Researcher: The target is an archaeal arsenate reductase: MTFVYLYHYNRCSKSRQALQFLSDQSVSFELIDYHASPPSVETICDLIARSNHEPIEFVRKSSDLEFKPSGTLTDIATFLYTNPQHLQRPIIDVGTHVIIARPLKLLAVIPRFSSMFTDQ

The starting binder is a nanobody: DVQLQESGGGLVQAGGSLRLSCAASGSIFSIYVMGWWRQAPGKEREFVARIIRGVSTLLADSVKGRFTISIDSAENTLALQMNRLKPEDTAVYYCFALKDRWYWGQGTQVTVSS

Computed backbone of the complex, before any changes:
């Protein structure tokens, strides 16, 4: 059995789209309010390692970010742990895949969801 | 920059074992996360295992109990011990290191015949 986690921010429309999708598909998942409970440095590193996204992609591209973190994986993960508002969202972890669902159809690489994104 | 080179791939009968090695340029202690992904023909790359140095290891459910990931700091290598191999394990296995970005090896072919 694979646990599903949604790293969510309710003020983000793409995050709400992911939440709605998982709910509509009756997927059992745990919602992570990463603003209130920031994932640890180790958790962020693990998410990146299972995602095939570059580490910097986990940092939001935002005009209110006065500087970009640089350096190693641990520098980026530490920055995100201490500044959780800069964590890119939504992140969906289904165990076998970790996906920044921007756009939502990136979930199509996950076999259980692939038929739901066969576009016409 | 990190250069990675895999070795130890080959042809093996189902039920057999192989040990993959991944040599890193520079000190392996400078790399916090290392691991393995694999890609079977016509399929997307799939996570196999990772090690967070000094913290934990994680293996994909499909290989858990059969594969073991480890670091040999004296030889400056990452290893993947693969036991009870199945034809489904046939793939190119890529070593990775995560630093500022992903660093990948060139891959080593593992072929498991029935």
């Amino acid at each position: 059995m694979t646990f599903v986690y949604l790293y969510h921010y309710n003020r983000c429309s793409k995050s709400r789209q992911a939440l709605q999708f998982l709910s509509d598909q009756s997927v059992s998942f745990e919602l992570i309010d990463y603003h209130a409970s920031p994932p640890s440095v180790e958790t962020i590193c693990d998410l990146i390692a299972r995602s095939n996204h570059e580490p910097i992609e986990f940092v939001r591209k935002s005009s209110d970010l006065e500087f970009k973190p640089s350096g190693t994986l641990t520098d980026i993960a530490t920055f995100l742990y201490t500044n959780p508002q800069h964590l890119q969202r939504p992140i969906i972890d289904v165990g076998t895949h970790v996906i920044i669902a921007r756009p939502l159809k990136l979930l199509a690489v996950i076999p259980r969801f692939s038929s739901m994104f066969t576009d016409q | 920059d990190v250069q990675l080179q895999e070795s130890g791939g080959g042809l093996v009968q189902a039920g057999g074992s192989l040990r993959l090695s991944c040599a890193a340029s520079g000190s392996i202690f400078s790399i916090y996360v290392m691991g393995w992904w694999r890609q079977a023909p016509g399929k997307e790359r799939e996570f196999v295992a990772r090690i967070i140095r000094g913290v934990s290891t994680l293996l994909a459910d499909s290989v858990k109990g059969r594969f073991t990931i480890s670091i040999d700091s004296a030889e400056n290598t990452l290893a993947l011990q693969m036991n009870r191999l199945k034809p489904e394990d046939t793939a190119v296995y890529y070593c990775f290191a995560l630093k500022d970005r992903w660093y990948w090896g060139q891959g080593t072919q593992v072929t498991v015949s029935s």

Where do they meet?

Modeller: On a target helix that includes Glu42 to Arg50, the stretch after it through Pro55, and a patch around Leu73. Binder CDR1 lies against that patch, CDR2 faces the helix's acidic residues, and CDR3 spans from Leu73 to Glu54. Framework Trp37 and Phe47 rest on target Arg50. Numbering is sequential along each chain, with no antibody scheme. Every structure here, and every gain, loss or tie, is a computational estimate rather than a measurement.

Researcher: Binder Arg101 grazes target Glu54 and Pro55. Binder Trp102 lies against target Ala49 and Glu54, hydrogen-bonds to the His53 backbone, and bonds to Glu54 through its own backbone. What's the binding verdict on R101W with W102F?

Modeller: Unfavorable: predicted binding is far weaker. The variant has no reliable placement on the target, and this pairing cannot show which substitution is responsible.

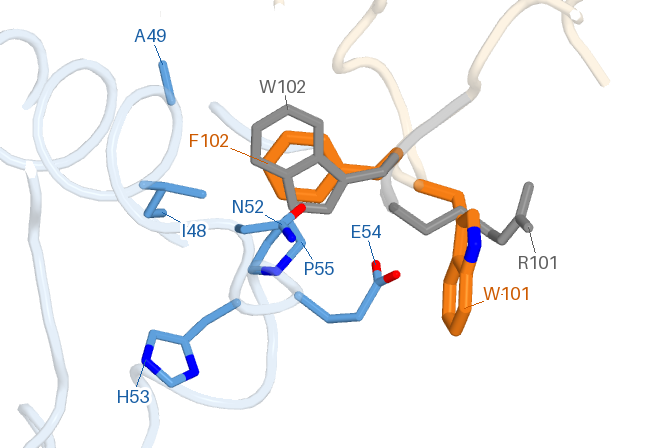
R101W and W102F are overlaid on the earlier pose near target His53, Glu54 and Pro55, with old side chains gray, new ones orange and target residues blue. Throughout, dashed lines are the polar contacts of just the one model drawn; the text goes by what most predictions agree on, which may be fewer bonds.

Researcher: In CDR1, Tyr32 touches target Cys45 and Thr74. Is complex formation favored or disfavored by Y32P?

Modeller: Strongly favored in the prediction, so this becomes the incumbent. Pro32 sits against target Leu73 instead. A compact nonpolar ring may suit that patch, and proline may also steady the loop.

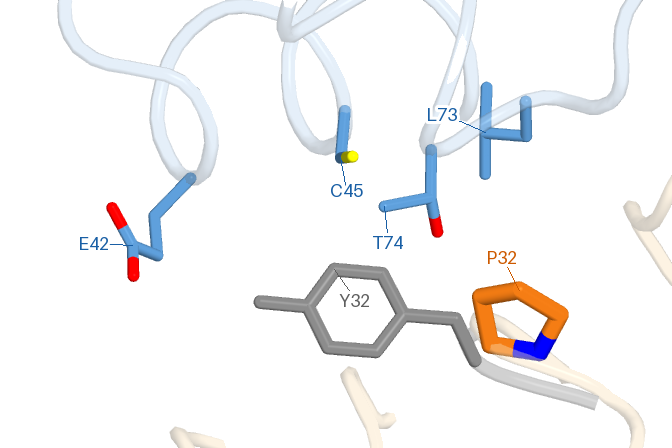
Y32P is shown with target Cys45, Leu73 and Thr74.

Researcher: Binder Trp102 still meets target Ala49, His53 and Glu54. Is W102Q an upgrade over the incumbent?

Modeller: No, it's a large predicted downgrade. No trustworthy complex emerges. Perhaps glutamine gives up the broad surface of the indole ring without supplying enough in return.

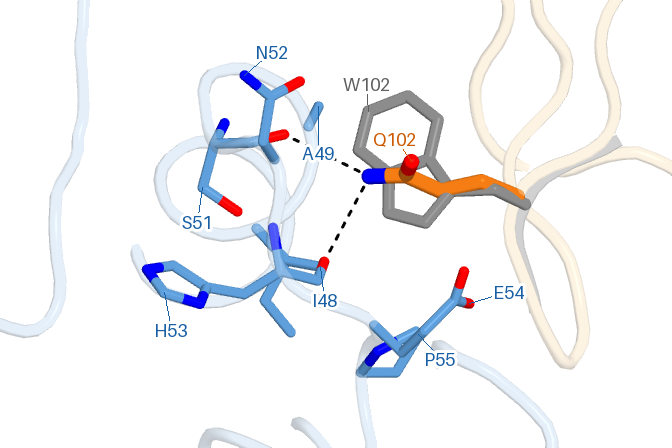
W102Q is shown with target Ala49, His53 and Glu54.

Researcher: Val33 in CDR1 rests on target Leu73, while Arg101 in CDR3 only brushes Glu54 and Pro55. What do V33I and R101Y together do to affinity?

Modeller: They lower predicted affinity sharply. The binding geometry becomes uncertain, so contacts cannot explain the loss or assign it to either substitution.

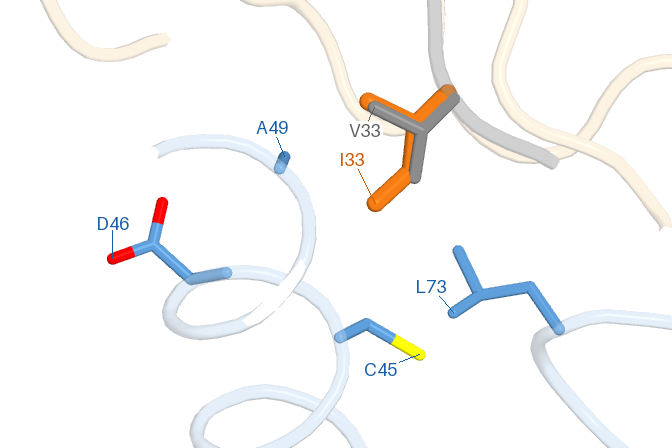
V33I is shown with target Cys45, Ala49 and Leu73.

Researcher: In CDR3, Lys99 shares a backbone-to-backbone hydrogen bond with target Leu73, and Asp100 skims target Pro55 and Gly71 through Leu73. Is the variant with K99M and D100R an improvement?

Modeller: No, it's computed to be a long step backward, without a dependable bound structure. Reversing one charge and removing its neighbor might disturb the loop, but the effects are not separated.

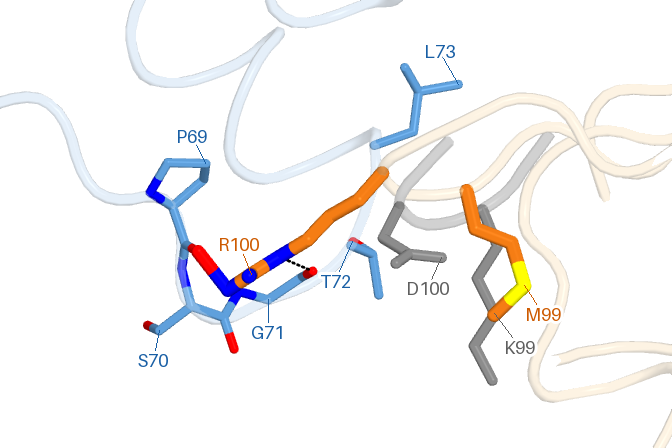
K99M and D100R are shown with target Gly71, Thr72 and Leu73.

Researcher: The incumbent's Pro32 contacts target Leu73. What's the verdict on P32F?

Modeller: Unfavorable: much weaker binding is expected, and the nanobody cannot be placed with confidence. Both tyrosine and phenylalanine trail proline, suggesting that this position prefers compactness or backbone restraint to an aromatic ring.

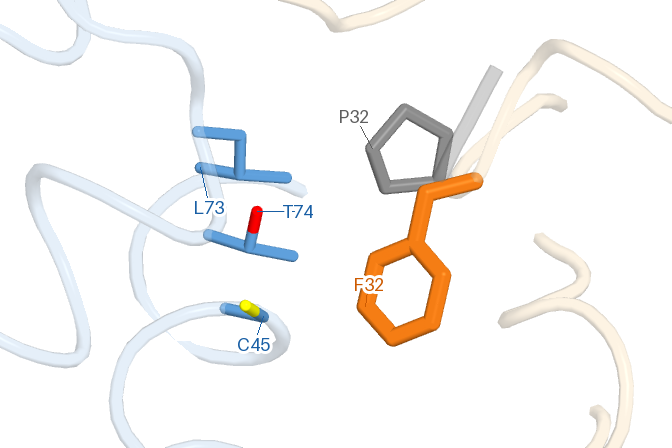
P32F is shown with target Cys45, Leu73 and Thr74.

Researcher: Leu98 in CDR3 nestles among target Ile48, Ala49, Pro55 and Leu73. Does L98W favor or disfavor the complex?

Modeller: It heavily disfavors the modelled complex. No convincing arrangement remains. Those target residues form a hydrophobic pocket that is probably too small for tryptophan.

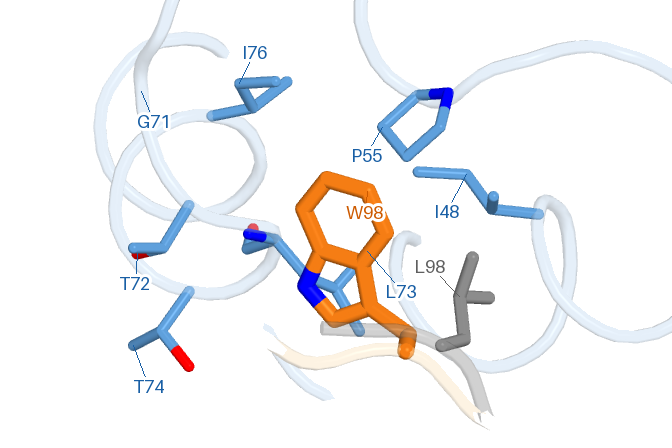
L98W is overlaid on the earlier pose among target Ile48, Pro55 and Leu73.

Researcher: The binder's own Arg50, in CDR2, lies against target Asp46 and Ala49 and forms a salt bridge with Asp46. Is R50N an upgrade?

Modeller: No, a steep downgrade is predicted, with the binder's position unresolved. Short, neutral asparagine cannot make that salt bridge, which is a likely cause.

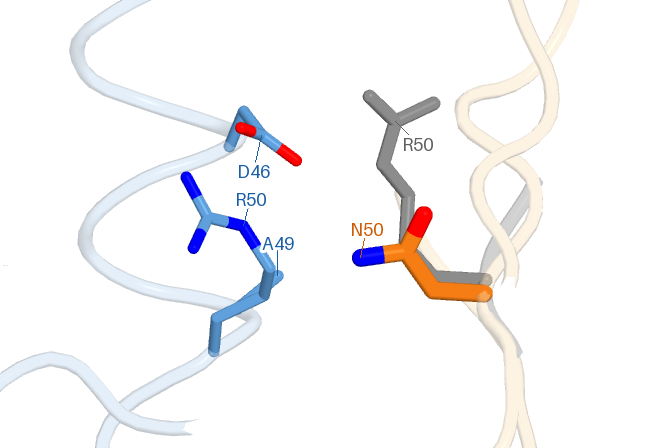
Binder R50N is shown with target Asp46, Ala49 and Arg50.

Researcher: Back to binder Trp102, with its packing against target Ala49 and Glu54 and its bond to the His53 backbone. What does W102K do to affinity?

Modeller: It raises predicted affinity, and W102K joins Y32P in the incumbent. Lys102 hydrogen-bonds to the backbones of target Ile48, Ser51 and His53, lies along Ile48 and Glu54, and keeps its own backbone bond to Glu54. Carbonyl oxygens at the end of a helix often lack partners, so a positive group on a long arm plausibly caps them.

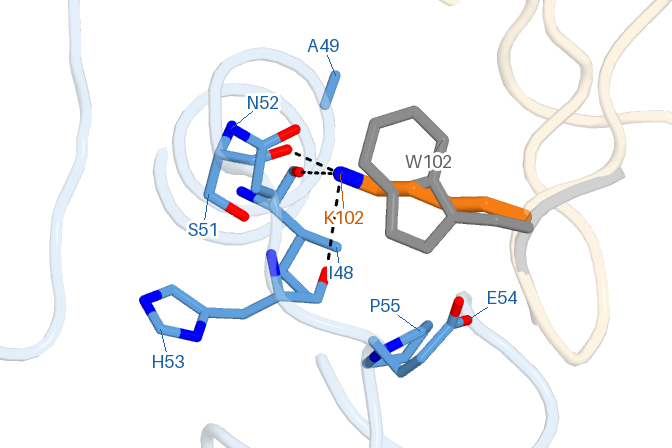
W102K is shown with target Ile48, Ser51, His53 and Glu54.

Researcher: Binder Arg101 makes only glancing contact with target Glu54 and Pro55. Is R101W alone an improvement?

Modeller: No, it's predicted to be on par, so the incumbent keeps arginine. Trp101 settles against target Glu54 to no evident benefit. This points suspicion at W102F in the earlier pair, although the surrounding design has since changed.

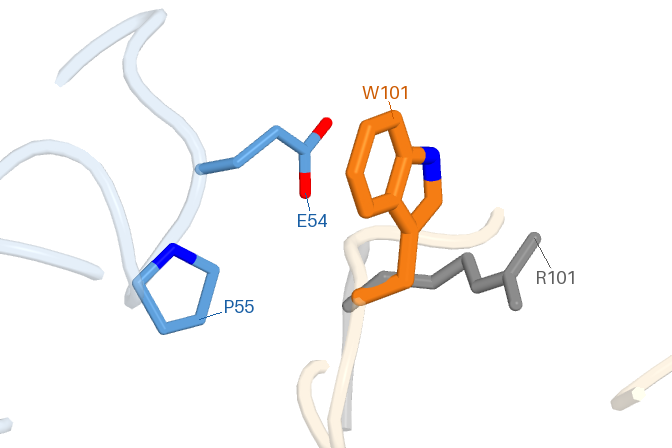
R101W is shown with target Glu54 and Pro55.

Researcher: Val55 in CDR2 touches target Glu42, and binder Leu98 fills the pocket of Ile48, Ala49, Pro55 and Leu73. What's the binding verdict on V55T with L98I?

Modeller: Favorable: predicted binding is stronger, and both enter the incumbent. Thr55 scarcely reaches Glu42, while Ile98 keeps the same pocket partners. Isoleucine may fit more snugly, or polar threonine may suit the edge of the interface, but the contacts do not establish which helps.

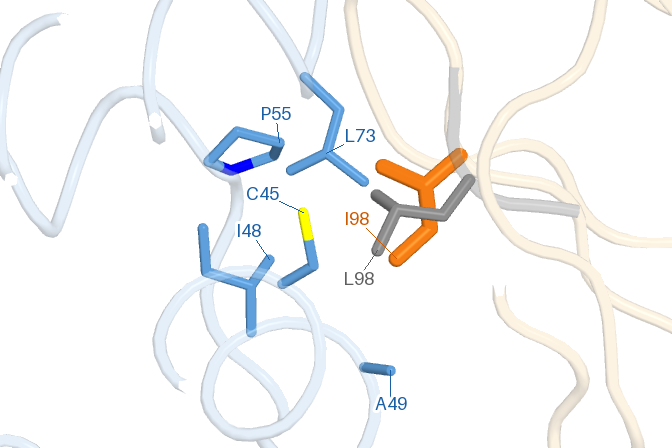
L98I is shown with target Ile48, Ala49, Pro55 and Leu73.

Researcher: Binder Arg50 retains its salt bridge to target Asp46 and its contact with Ala49. Is complex formation favored or disfavored by R50F?

Modeller: Strongly disfavored, by the computed estimate. Phe50 rests against target Asp46, Ala49 and Arg50, but the salt bridge is gone, and binder Phe96 loses its contact with target Ala49. Nonpolar packing apparently cannot replace the charge pair.

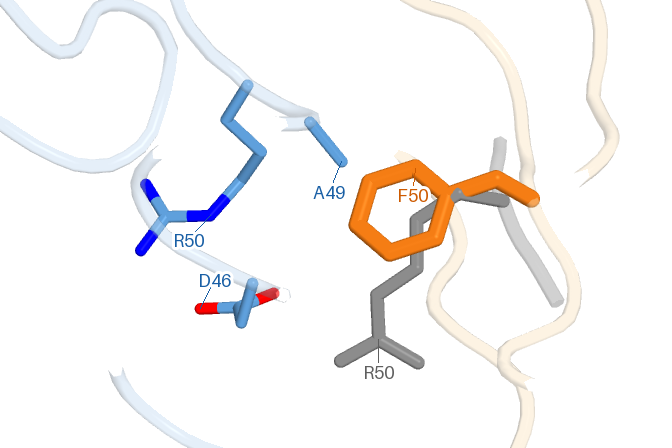
Binder R50F is shown with target Asp46, Ala49 and Arg50.

Researcher: Binder Lys99 holds target Leu73 backbone to backbone. Is K99L an upgrade over the incumbent?

Modeller: No, it's a sideways move in predicted binding, and lysine stays. Leu99 makes the same hydrogen bond, which probably explains the tolerance, since the side chain takes no part in it. That hints at D100R as the trouble in the earlier pair, without isolating it.

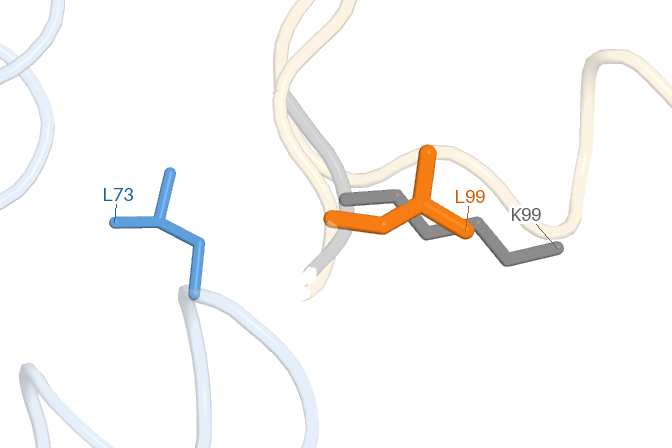
K99L is shown with target Leu73.

Researcher: Binder Arg50 pairs with target Asp46, and binder Lys102 bonds to the backbones of Ile48, Ser51 and His53. What do R50K and K102F do to affinity?

Modeller: They greatly lower the expected affinity, leaving no credible bound arrangement. Phenylalanine's side chain cannot donate those hydrogen bonds, and lysine keeps arginine's charge without its reach or shape. Either or both could matter.

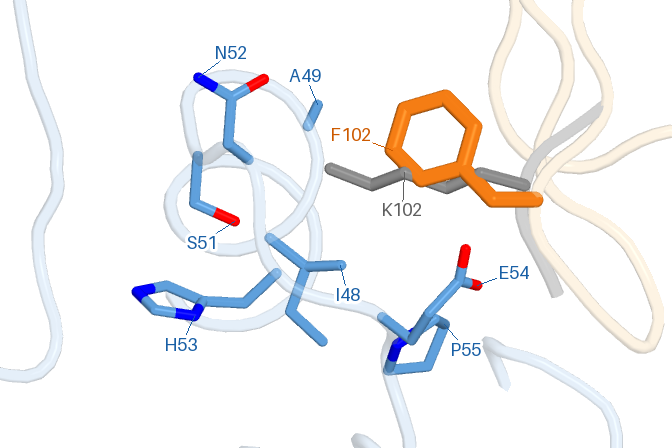
K102F is overlaid on the earlier pose beside target Ile48, Ser51 and His53.

Researcher: Besides making those bonds, binder Lys102 lies along target Ile48 and Glu54. Is the K102R variant an improvement?

Modeller: No, it's modelled as about level, so lysine remains. Arg102 bonds to the same target backbones and keeps the backbone link to Glu54, though it lacks lysine's packing. The shared feature that seems to count is a long, positively charged donor.

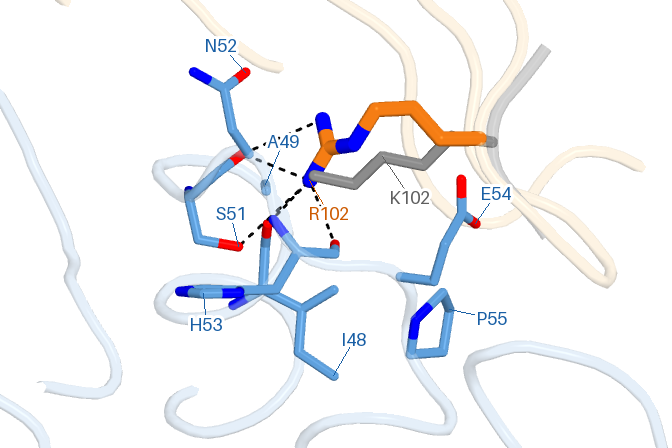
K102R is shown with target Ile48, Ser51, His53 and Glu54.

Researcher: The incumbent has changed since R50N first came up, but its Arg50 still meets target Asp46 and Ala49. What's the verdict on R50N now?

Modeller: Unfavorable again: far weaker predicted binding. This time Asn50 can be placed, and it hydrogen-bonds to target Asp46. A neutral hydrogen bond appears to be a poor replacement for arginine's salt bridge and packing.

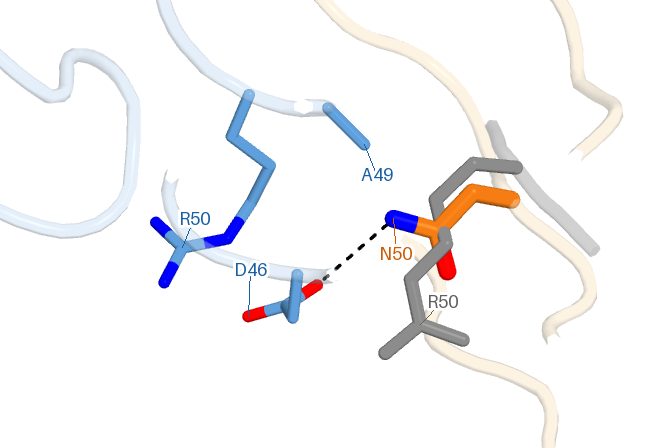
Binder R50N is shown beside target Asp46, Ala49 and Arg50.

Researcher: Binder Lys102 reaches the target backbone at Ile48, Ser51 and His53. Does K102N favor or disfavor the complex?

Modeller: The prediction disfavors it, and the incumbent stands. Asn102 keeps the bond to His53 and the contacts with Glu54, but loses the bonds to Ile48 and Ser51. A short, uncharged amide probably caps the helix less well.

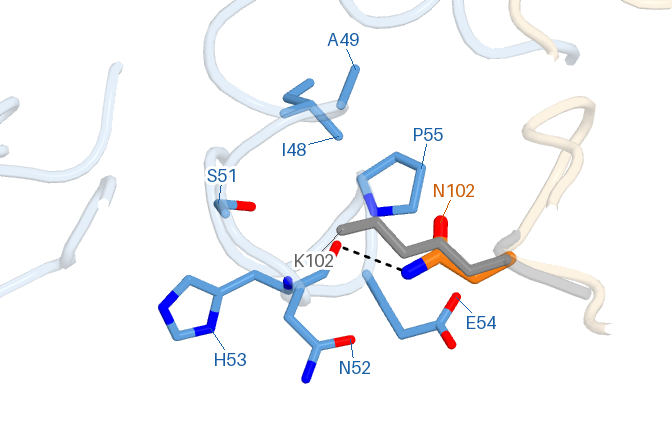
K102N is shown with target Ile48, Ser51, His53 and Glu54.

Researcher: Which design comes out best overall?

Modeller: The one carrying Y32P, V55T, L98I and W102K. It is predicted to bind far better than the start, and its interface is modelled with confidence. Its sequence is: DVQLQESGGGLVQAGGSLRLSCAASGSIFSIPVMGWWRQAPGKEREFVARIIRGTSTLLADSVKGRFTISIDSAENTLALQMNRLKPEDTAVYYCFAIKDRKYWGQGTQVTVSS

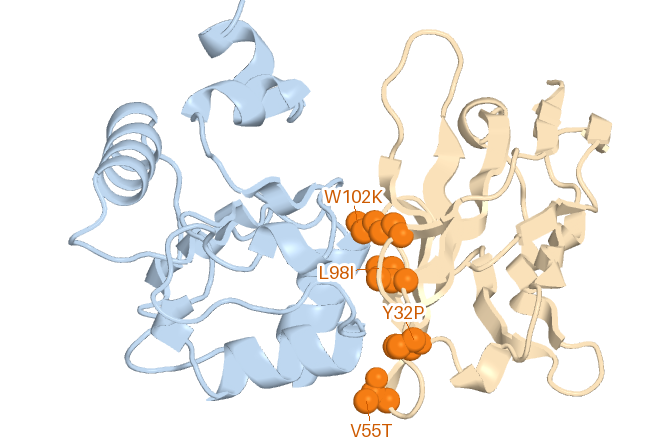
The whole final complex is shown with the target pale blue, the binder pale orange and the side chains that differ from the start as orange spheres.

Researcher: What does this target want from a binder?

Modeller: The predictions favor a hydrophobic center with a positive charge on either side. At binder position 50 they favor arginine, paired with target Asp46. At 102 they favor lysine or arginine, reaching the target backbone at Ile48, Ser51 and His53. At 98 they favor a medium aliphatic side chain for the pocket of target Ile48, Ala49, Pro55 and Leu73, though isoleucine's edge over leucine appears only alongside V55T.

Binder Pro32 and Val33 cover target Leu73, and the backbone of binder residue 99 bonds to it. In support, binder Trp37 and Phe47 meet target Arg50, Phe96 meets Ala49, Ile52 meets Asp46, and Ser56 bonds to Glu42, though no variant tests these. Leucine at 99 and tryptophan at 101 are tolerated without gain.

The predictions argue against aromatic rings at 32, tryptophan at 98, asparagine or phenylalanine at 50, and neutral amides at 102. Phenylalanine at 102 is also suspect, although it appears only in paired substitutions.